The binder covers a largely helical surface of a MarR-family transcriptional regulator from Mobiluncus, where aromatic and aliphatic side chains lie among polar and charged ones. It is a 79-residue minibinder that meets this surface mainly through its first and third helices. Every structure and outcome here is a computational prediction, not an assay result.

Target: MSEVAKVDKERSALSEQLVYEFHRLVFSANNLIANISADLGMHGKDGDGLLMIWRSEIAGKPLSPSELADGLHITRAAASYLVDRLVNLGYISRQTDPEDRRRAVLRIAESGDKLGHNFVGSVNVDLNGVFADRSNQEIKQFTEMLSEFTDQIGESHHTKSSPKPHKNQ

Starting binder: MEMTPEDIVLELFFTLMDLKDESQEYFKKMLKEALKKSDSGSEKSKKLKELLEAVEEAEEQDENSFQDYFEIFEEIRKQ

Each candidate adds substitutions to the incumbent, the best design so far, and is compared with it.

## Candidate 1

Binder Leu19 rests on target Val26 and Ile153, Phe66 on target Phe27, and Glu74 hydrogen-bonds to target Tyr20. How does L19I+F66M+E74K alter recognition?

Prediction: Recognition worsens. No reliable pose emerges, so the responsible substitution cannot be identified. The starting design stays.

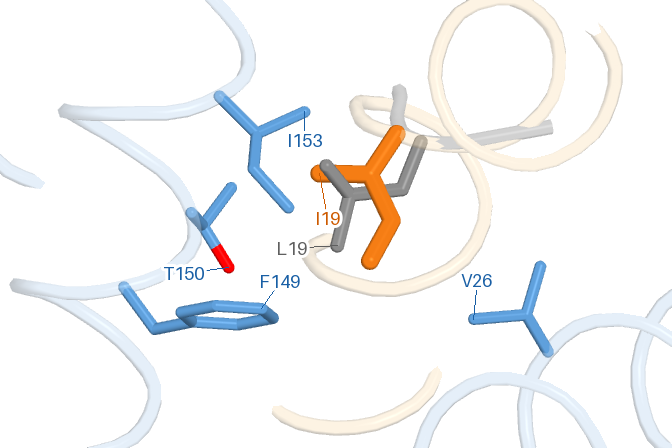
L19I near target Val26, Phe149, Thr150 and Ile153, with the old side chain gray, the new one orange and target residues blue. Each close-up shows one of several predicted models, with close polar atoms joined by dashes; the description keeps to bonds found in a majority of the models.

## Candidate 2

Binder Phe14, in helix 1, lies against target Trp54 and Arg55. What effect does F14Y have on binding?

Prediction: Unfavourable, so the incumbent stays. Tyr14 touches target Met52 and Arg55 but leaves Trp54, and binder Asp18 loses its salt bridge to Arg55. The added hydroxyl may be hard to accommodate.

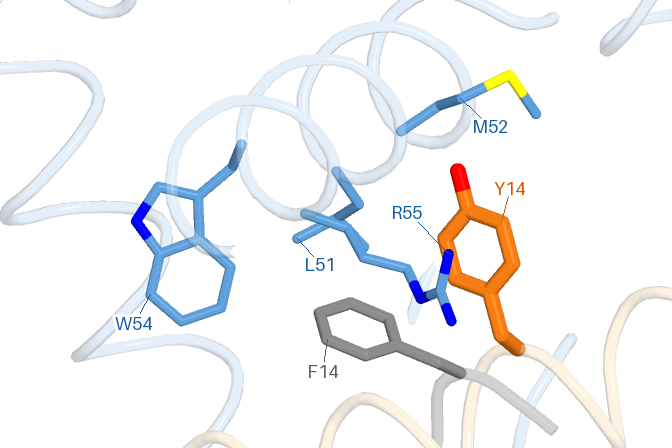
F14Y beside target Met52, Trp54 and Arg55.

## Candidate 3

Binder Leu10 contacts target Trp54, while Phe70 in helix 3 spans target Tyr20, Arg24 and Phe27. Is L10E+F70L a gain-of-binding variant?

Prediction: No, it loses binding and is dropped. Glu10 only grazes target Val120, and Leu70 no longer reaches Tyr20. Both give up nonpolar contact, so either could be responsible.

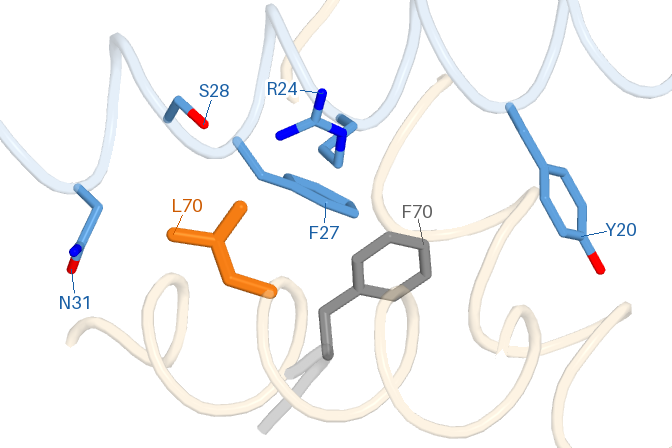
F70L near target Tyr20, Arg24 and Phe27.

## Candidate 4

Binder Phe14 meets target Trp54 and Arg55; Gln67 touches target Phe27 and Asn31 and hydrogen-bonds to Ser28. How does F14Y+Q67E change recognition?

Prediction: It worsens, and the incumbent holds. Tyr14 hydrogen-bonds to the target's Leu51 backbone, but binder Asp18 again loses its salt bridge. Glu67 keeps the Ser28 bond. Since F14Y alone fares worse, Q67E need not be the cause.

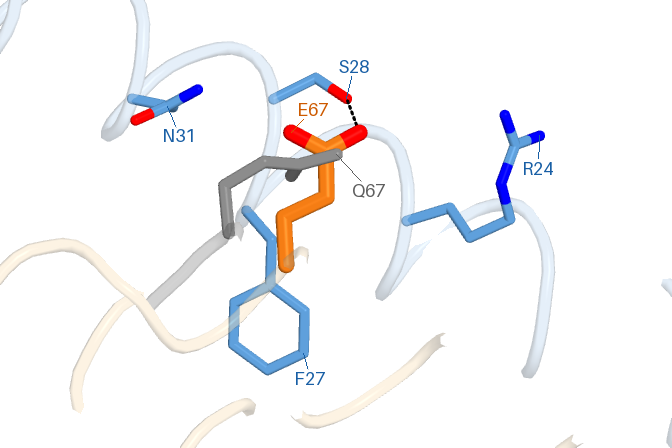
Q67E beside target Phe27, Ser28 and Asn31.

## Candidate 5

Binder Glu22 touches target Ile153 and His157, while Glu33 has no lasting partner. What does E22Y+E33K do to binding?

Prediction: Binding improves, making this the incumbent. Tyr22 settles against target His23, Lys33 brushes target Glu16, and binder Arg77 gains a hydrogen bond to target Gln17. Ring packing and better charge matching could both contribute.

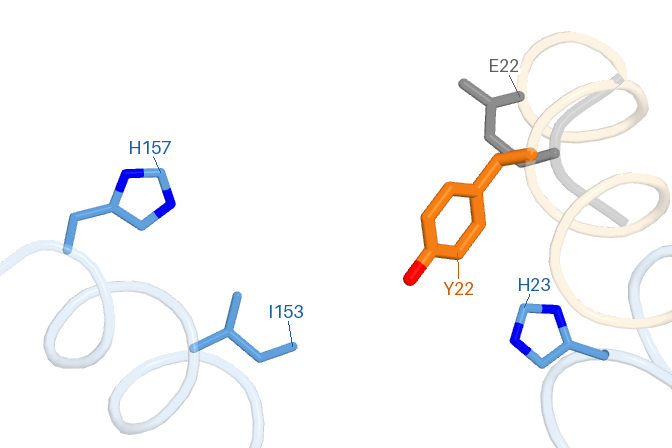
E22Y with target His23, Ile153 and His157.

## Candidate 6

Binder Ser23 sits among target His23, Val26 and Phe27, hydrogen-bonding to the histidine. Should S23T count as a gain in binding?

Prediction: No, binding weakens, and serine stays. Thr23 keeps those neighbours but loses the hydrogen bond, while binder Tyr22 loses contact with His23. The extra methyl probably crowds a snug site.

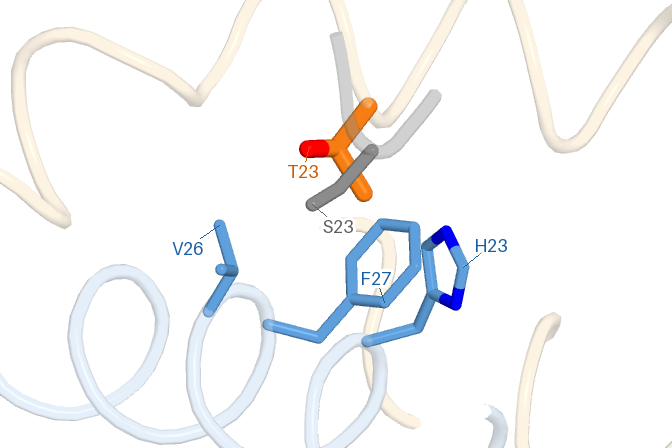
S23T among target His23, Val26 and Phe27.

## Candidate 7

Binder Met17 contacts target Ile33 and Asp48; Ser65 and Arg77 hydrogen-bond to target Asn31 and Gln17, respectively. How does M17R+S65R+R77I affect recognition?

Prediction: Recognition declines, so none is kept. Arg17 forms a salt bridge with Asp48, but Arg65 and Ile77 find no lasting partners. The bridge may not repay the lost hydrogen bonds.

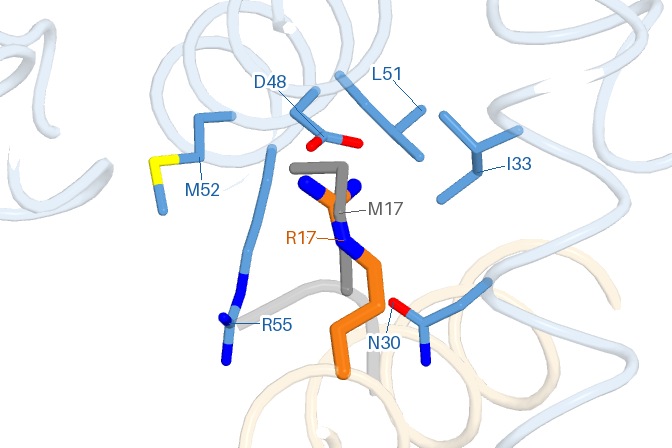
M17R near target Asn30, Ile33 and Asp48.

## Candidate 8

Binder Leu16 nestles against target Leu25, Val26 and Ala29. Binder Tyr26 touches target Val19 and His23, and Gln67 hydrogen-bonds to target Ser28 and Asn31. What is the effect of L16R+Y26F+Q67D?

Prediction: Strongly unfavourable, and the candidate is discarded. It has no credible pose. A long, charged arginine in leucine's nonpolar niche is a plausible culprit, though it is not tested alone.

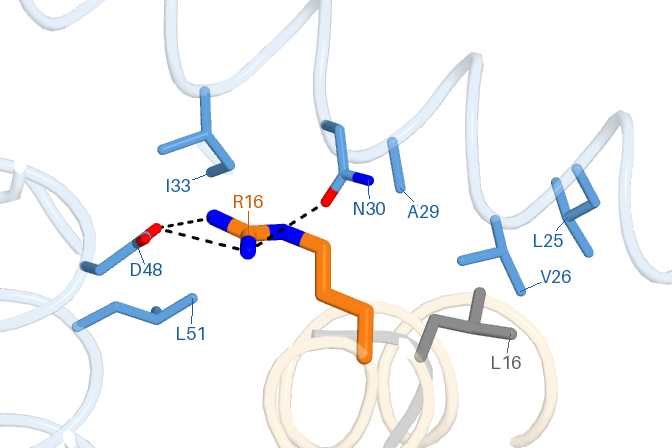
L16R near target Leu25, Val26 and Ala29.

## Candidate 9

Binder Tyr26, in helix 1, leans on target Val19 and His23. Does Y26W gain binding?

Prediction: Yes, and it becomes the incumbent. Trp26 keeps both contacts and adds target Tyr20, which binder Arg77 now also touches in place of Gln17. The broader indole ring probably covers this patch more fully.

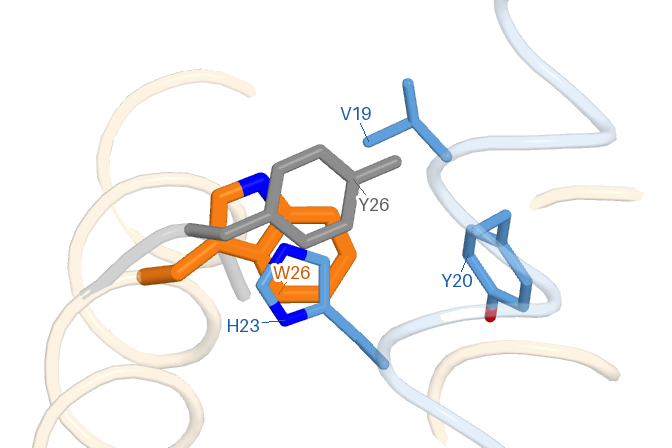
Y26W beside target Val19, Tyr20 and His23.

## Candidate 10

Binder Trp26 now covers target Val19, Tyr20 and His23. How does W26L alter recognition?

Prediction: Recognition worsens sharply, so tryptophan stays. Leu26 reaches only His23, and binder Tyr22 and Ser23 lose their packing against that histidine. Hydrophobicity alone seems insufficient without a large, flat ring.

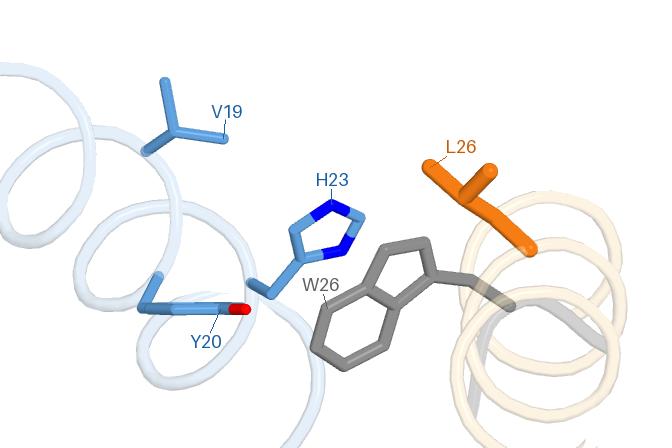
W26L beside target Val19, Tyr20 and His23.

## Candidate 11

Binder Leu16 contacts target Leu25, Val26 and Ala29, with a backbone hydrogen bond to Asn30. Binder Ser65, in a loop, and Gln67 both hydrogen-bond to target Asn31. What effect does L16A+S65N+Q67Y have?

Prediction: Favourable, and all three are carried forward. Ala16 retains only the backbone bond. Asn65 holds Asn31 and adds target Ala34, while Tyr67 lies across target Phe27, Ser28 and Asn31. Broader coverage here may outweigh the lost leucine contacts, but no substitution can be credited individually.

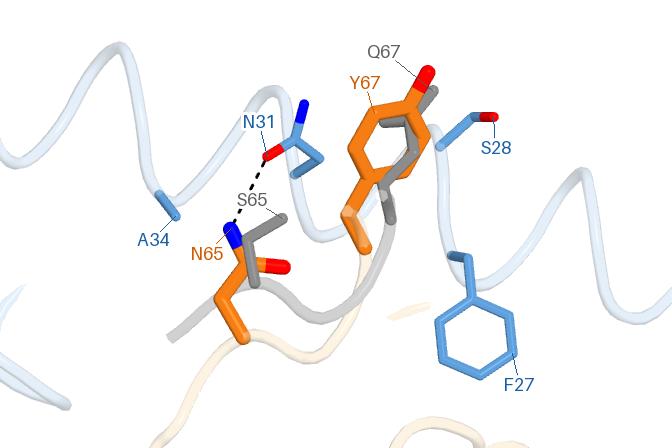
Q67Y and S65N near target Phe27, Ser28, Asn31 and Ala34.

## Candidate 12

Binder Ala16 makes its backbone bond to target Asn30, and Phe70 rests on target Tyr20, Arg24 and Phe27. Is A16V+F70Q a gain-of-binding variant?

Prediction: No, it loses heavily and is set aside. No dependable pose is found. Valine's branching suits helices poorly, and glutamine removes an aromatic face; either might matter.

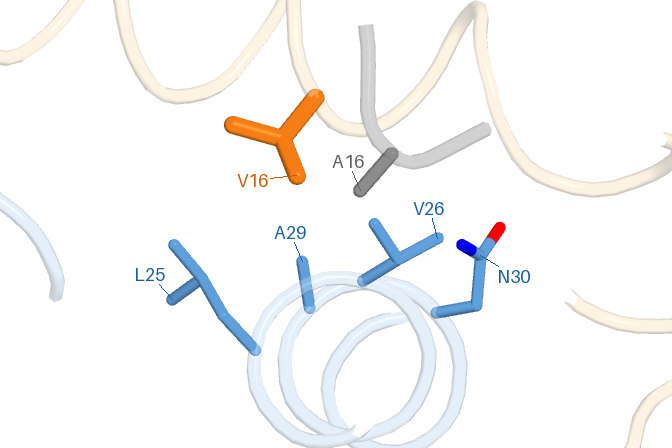
A16V near target Leu25, Val26, Ala29 and Asn30.

## Candidate 13

Binder Glu60, in helix 2, makes no persistent contact with the target. How does E60K change recognition?

Prediction: It becomes much worse, so glutamate stays. Lys60 has no lasting partner either, yet the pose shifts: binder Ala16 loses its bond to target Asn30, and Met17 leaves target Asp48 and Met52. The charge reversal may act indirectly, but the contacts do not show how.

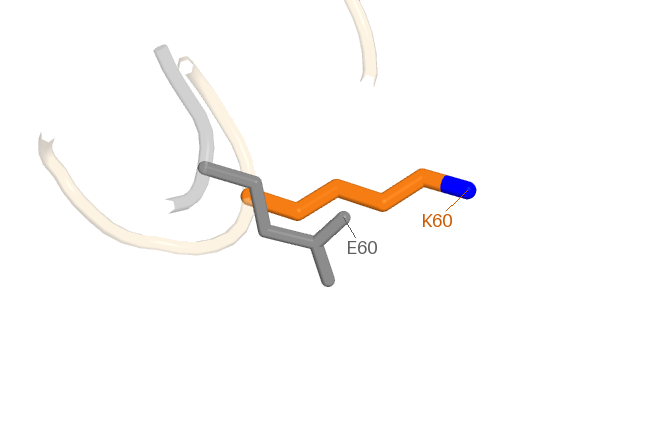
E60K, with the old binder overlaid on the new pose and no target residue near enough to draw.

## Candidate 14

Binder Glu6 hydrogen-bonds to target His117. Binder Phe13 sits among target Ala29, Leu32, Ile33 and Val123, and Phe14 meets target Leu51 and Arg55. What does E6V+F13Y+F14Y do to binding?

Prediction: Binding suffers greatly, and the incumbent stands. Val6 cannot make the hydrogen bond, Tyr13 shifts toward target Leu51 and Phe119, and Tyr14 keeps only Arg55. A hydroxyl may suit the greasy pocket around position 13 poorly, though F14Y is already a liability alone.

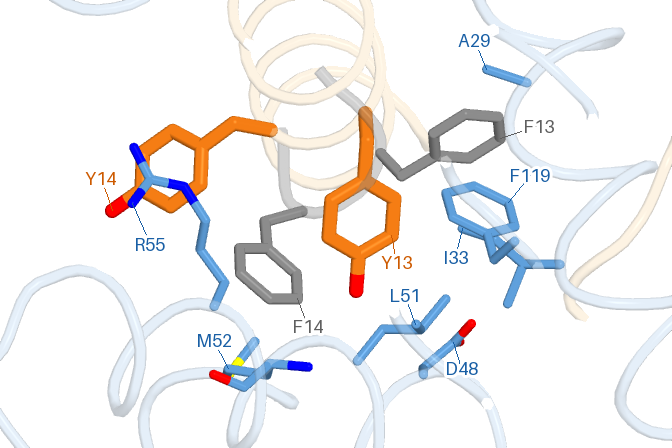
F13Y and F14Y near target Ile33, Leu51, Arg55 and Phe119.

## Candidate 15

Binder Tyr67 covers target Phe27, Ser28 and Asn31, and Glu74 hydrogen-bonds to target Tyr20. Does Y67K+E74L gain binding?

Prediction: No, binding is about the same, and neither is adopted. Lys67 keeps the same neighbours, and Leu74 touches Tyr20 without a hydrogen bond. New salt bridges, from binder Glu71 to target Arg24 and binder Arg77 to target Glu16, may compensate.

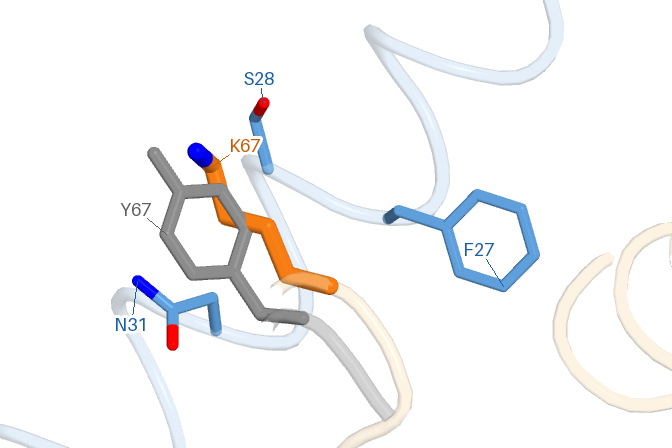
Y67K beside target Phe27, Ser28 and Asn31.

## Candidate 16

Binder Val9, early in helix 1, touches target Val120. How does V9I alter recognition?

Prediction: Recognition is essentially unchanged, so valine stays. Ile9 touches target Val123 instead, apparently exchanging one nonpolar contact for an equivalent one.

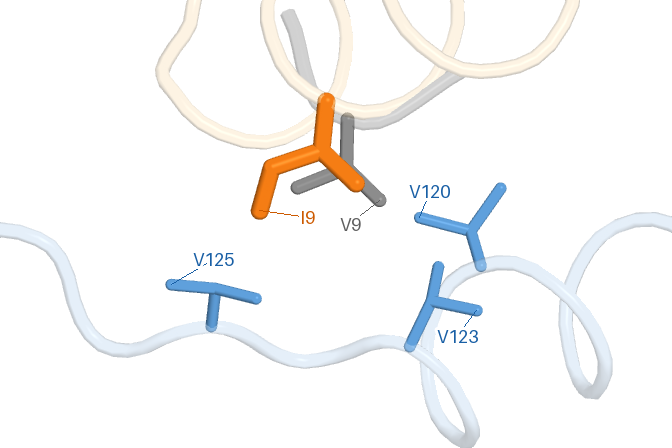
V9I near target Val120 and Val123.

## Candidate 17

Binder Phe14 rests on target Leu51 and Arg55, and Met17 on target Asp48, Leu51 and Met52. What is the effect of F14A+M17I?

Prediction: Favourable, and both join the incumbent. Ala14 still touches Arg55, while Ile17 contacts target Ile33, Asp48 and Leu51. Binder Leu10 gains contact with Arg55, Phe13 reaches Leu51, and Glu11 replaces Asp18 in the Arg55 salt bridge. Removing the ring may let neighbours settle closer, although the substitutions are not separated.

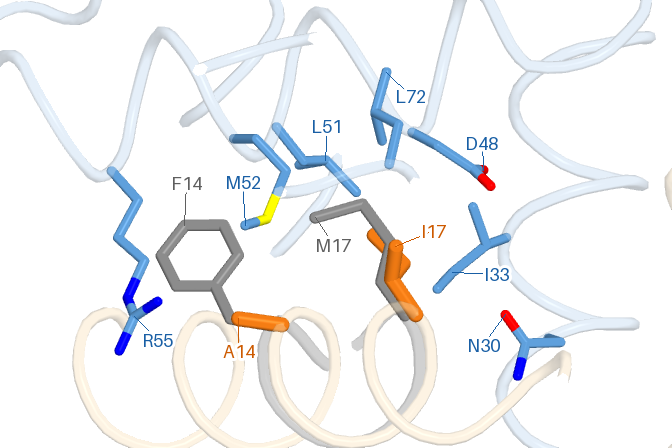
M17I and F14A near target Ile33, Asp48, Leu51 and Arg55.

## Candidate 18

Neither binder Asp7 in helix 1 nor Phe73 in helix 3 has a stable target contact. Is D7E+F73Y a gain-of-binding variant?

Prediction: No, it loses binding and is not kept. Glu7 skims target Ile58, Tyr73 meets target Tyr20, and binder Phe13 trades target Leu51 for Ala29. These contacts do not clearly explain the decline.

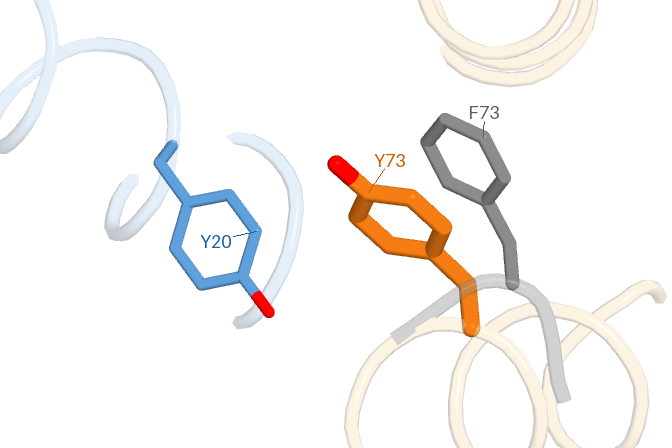
F73Y beside target Tyr20.

## What this target wants

The best design is candidate 17, carrying F14A+L16A+M17I+E22Y+Y26W+E33K+S65N+Q67Y. It is predicted to bind far better than the starting design, with a confidently modelled interface.

Final binder: MEMTPEDIVLELFATAIDLKDYSQEWFKKMLKKALKKSDSGSEKSKKLKELLEAVEEAEEQDENNFYDYFEIFEEIRKQ

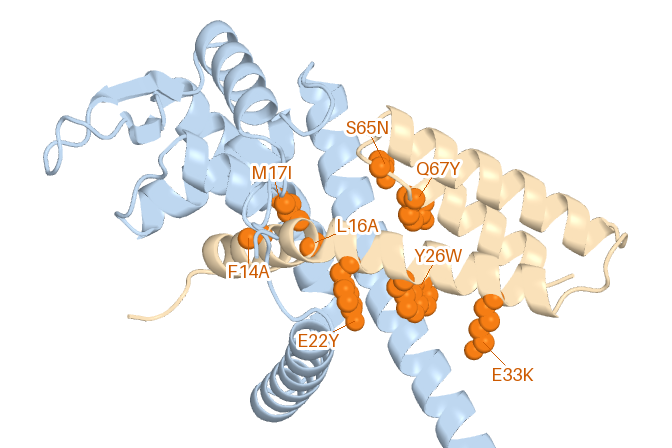
The final complex, with the target pale blue, the binder pale orange and side chains that differ from the start as orange spheres.

The predictions favour aromatic cover for the target helix bearing Tyr20, His23 and Phe27. Binder Trp26 has the clearest support, outperforming both tyrosine and leucine. Binder Tyr22, Phe27, Phe66, Tyr67 and Phe70 extend that cover, though lysine appears tolerable at 67 alongside E74L. Among these rings, binder position 23 prefers a small serine that hydrogen-bonds to target His23.

Earlier in helix 1, the models favour nonpolar side chains at binder positions 9, 10, 13 and 17, facing target Leu32, Ile33, Leu51, Trp54, Phe119, Val120 and Val123. Alanine serves at 14 and 16, although each arrives with other substitutions. Polar contacts complete the interface: binder Glu6 with target His117, Glu11 with target Arg55, Lys20 with target Asp48, and Asn65 with target Asn31.

Single substitutions argue against tyrosine at binder position 14, threonine at 23, leucine at 26 and lysine at 60, even though that last position makes no steady contact. With less certainty, since the evidence comes from combinations, the predictions also discourage charge at 10 or 16, a hydroxyl at 13, and loss of the ring at 70.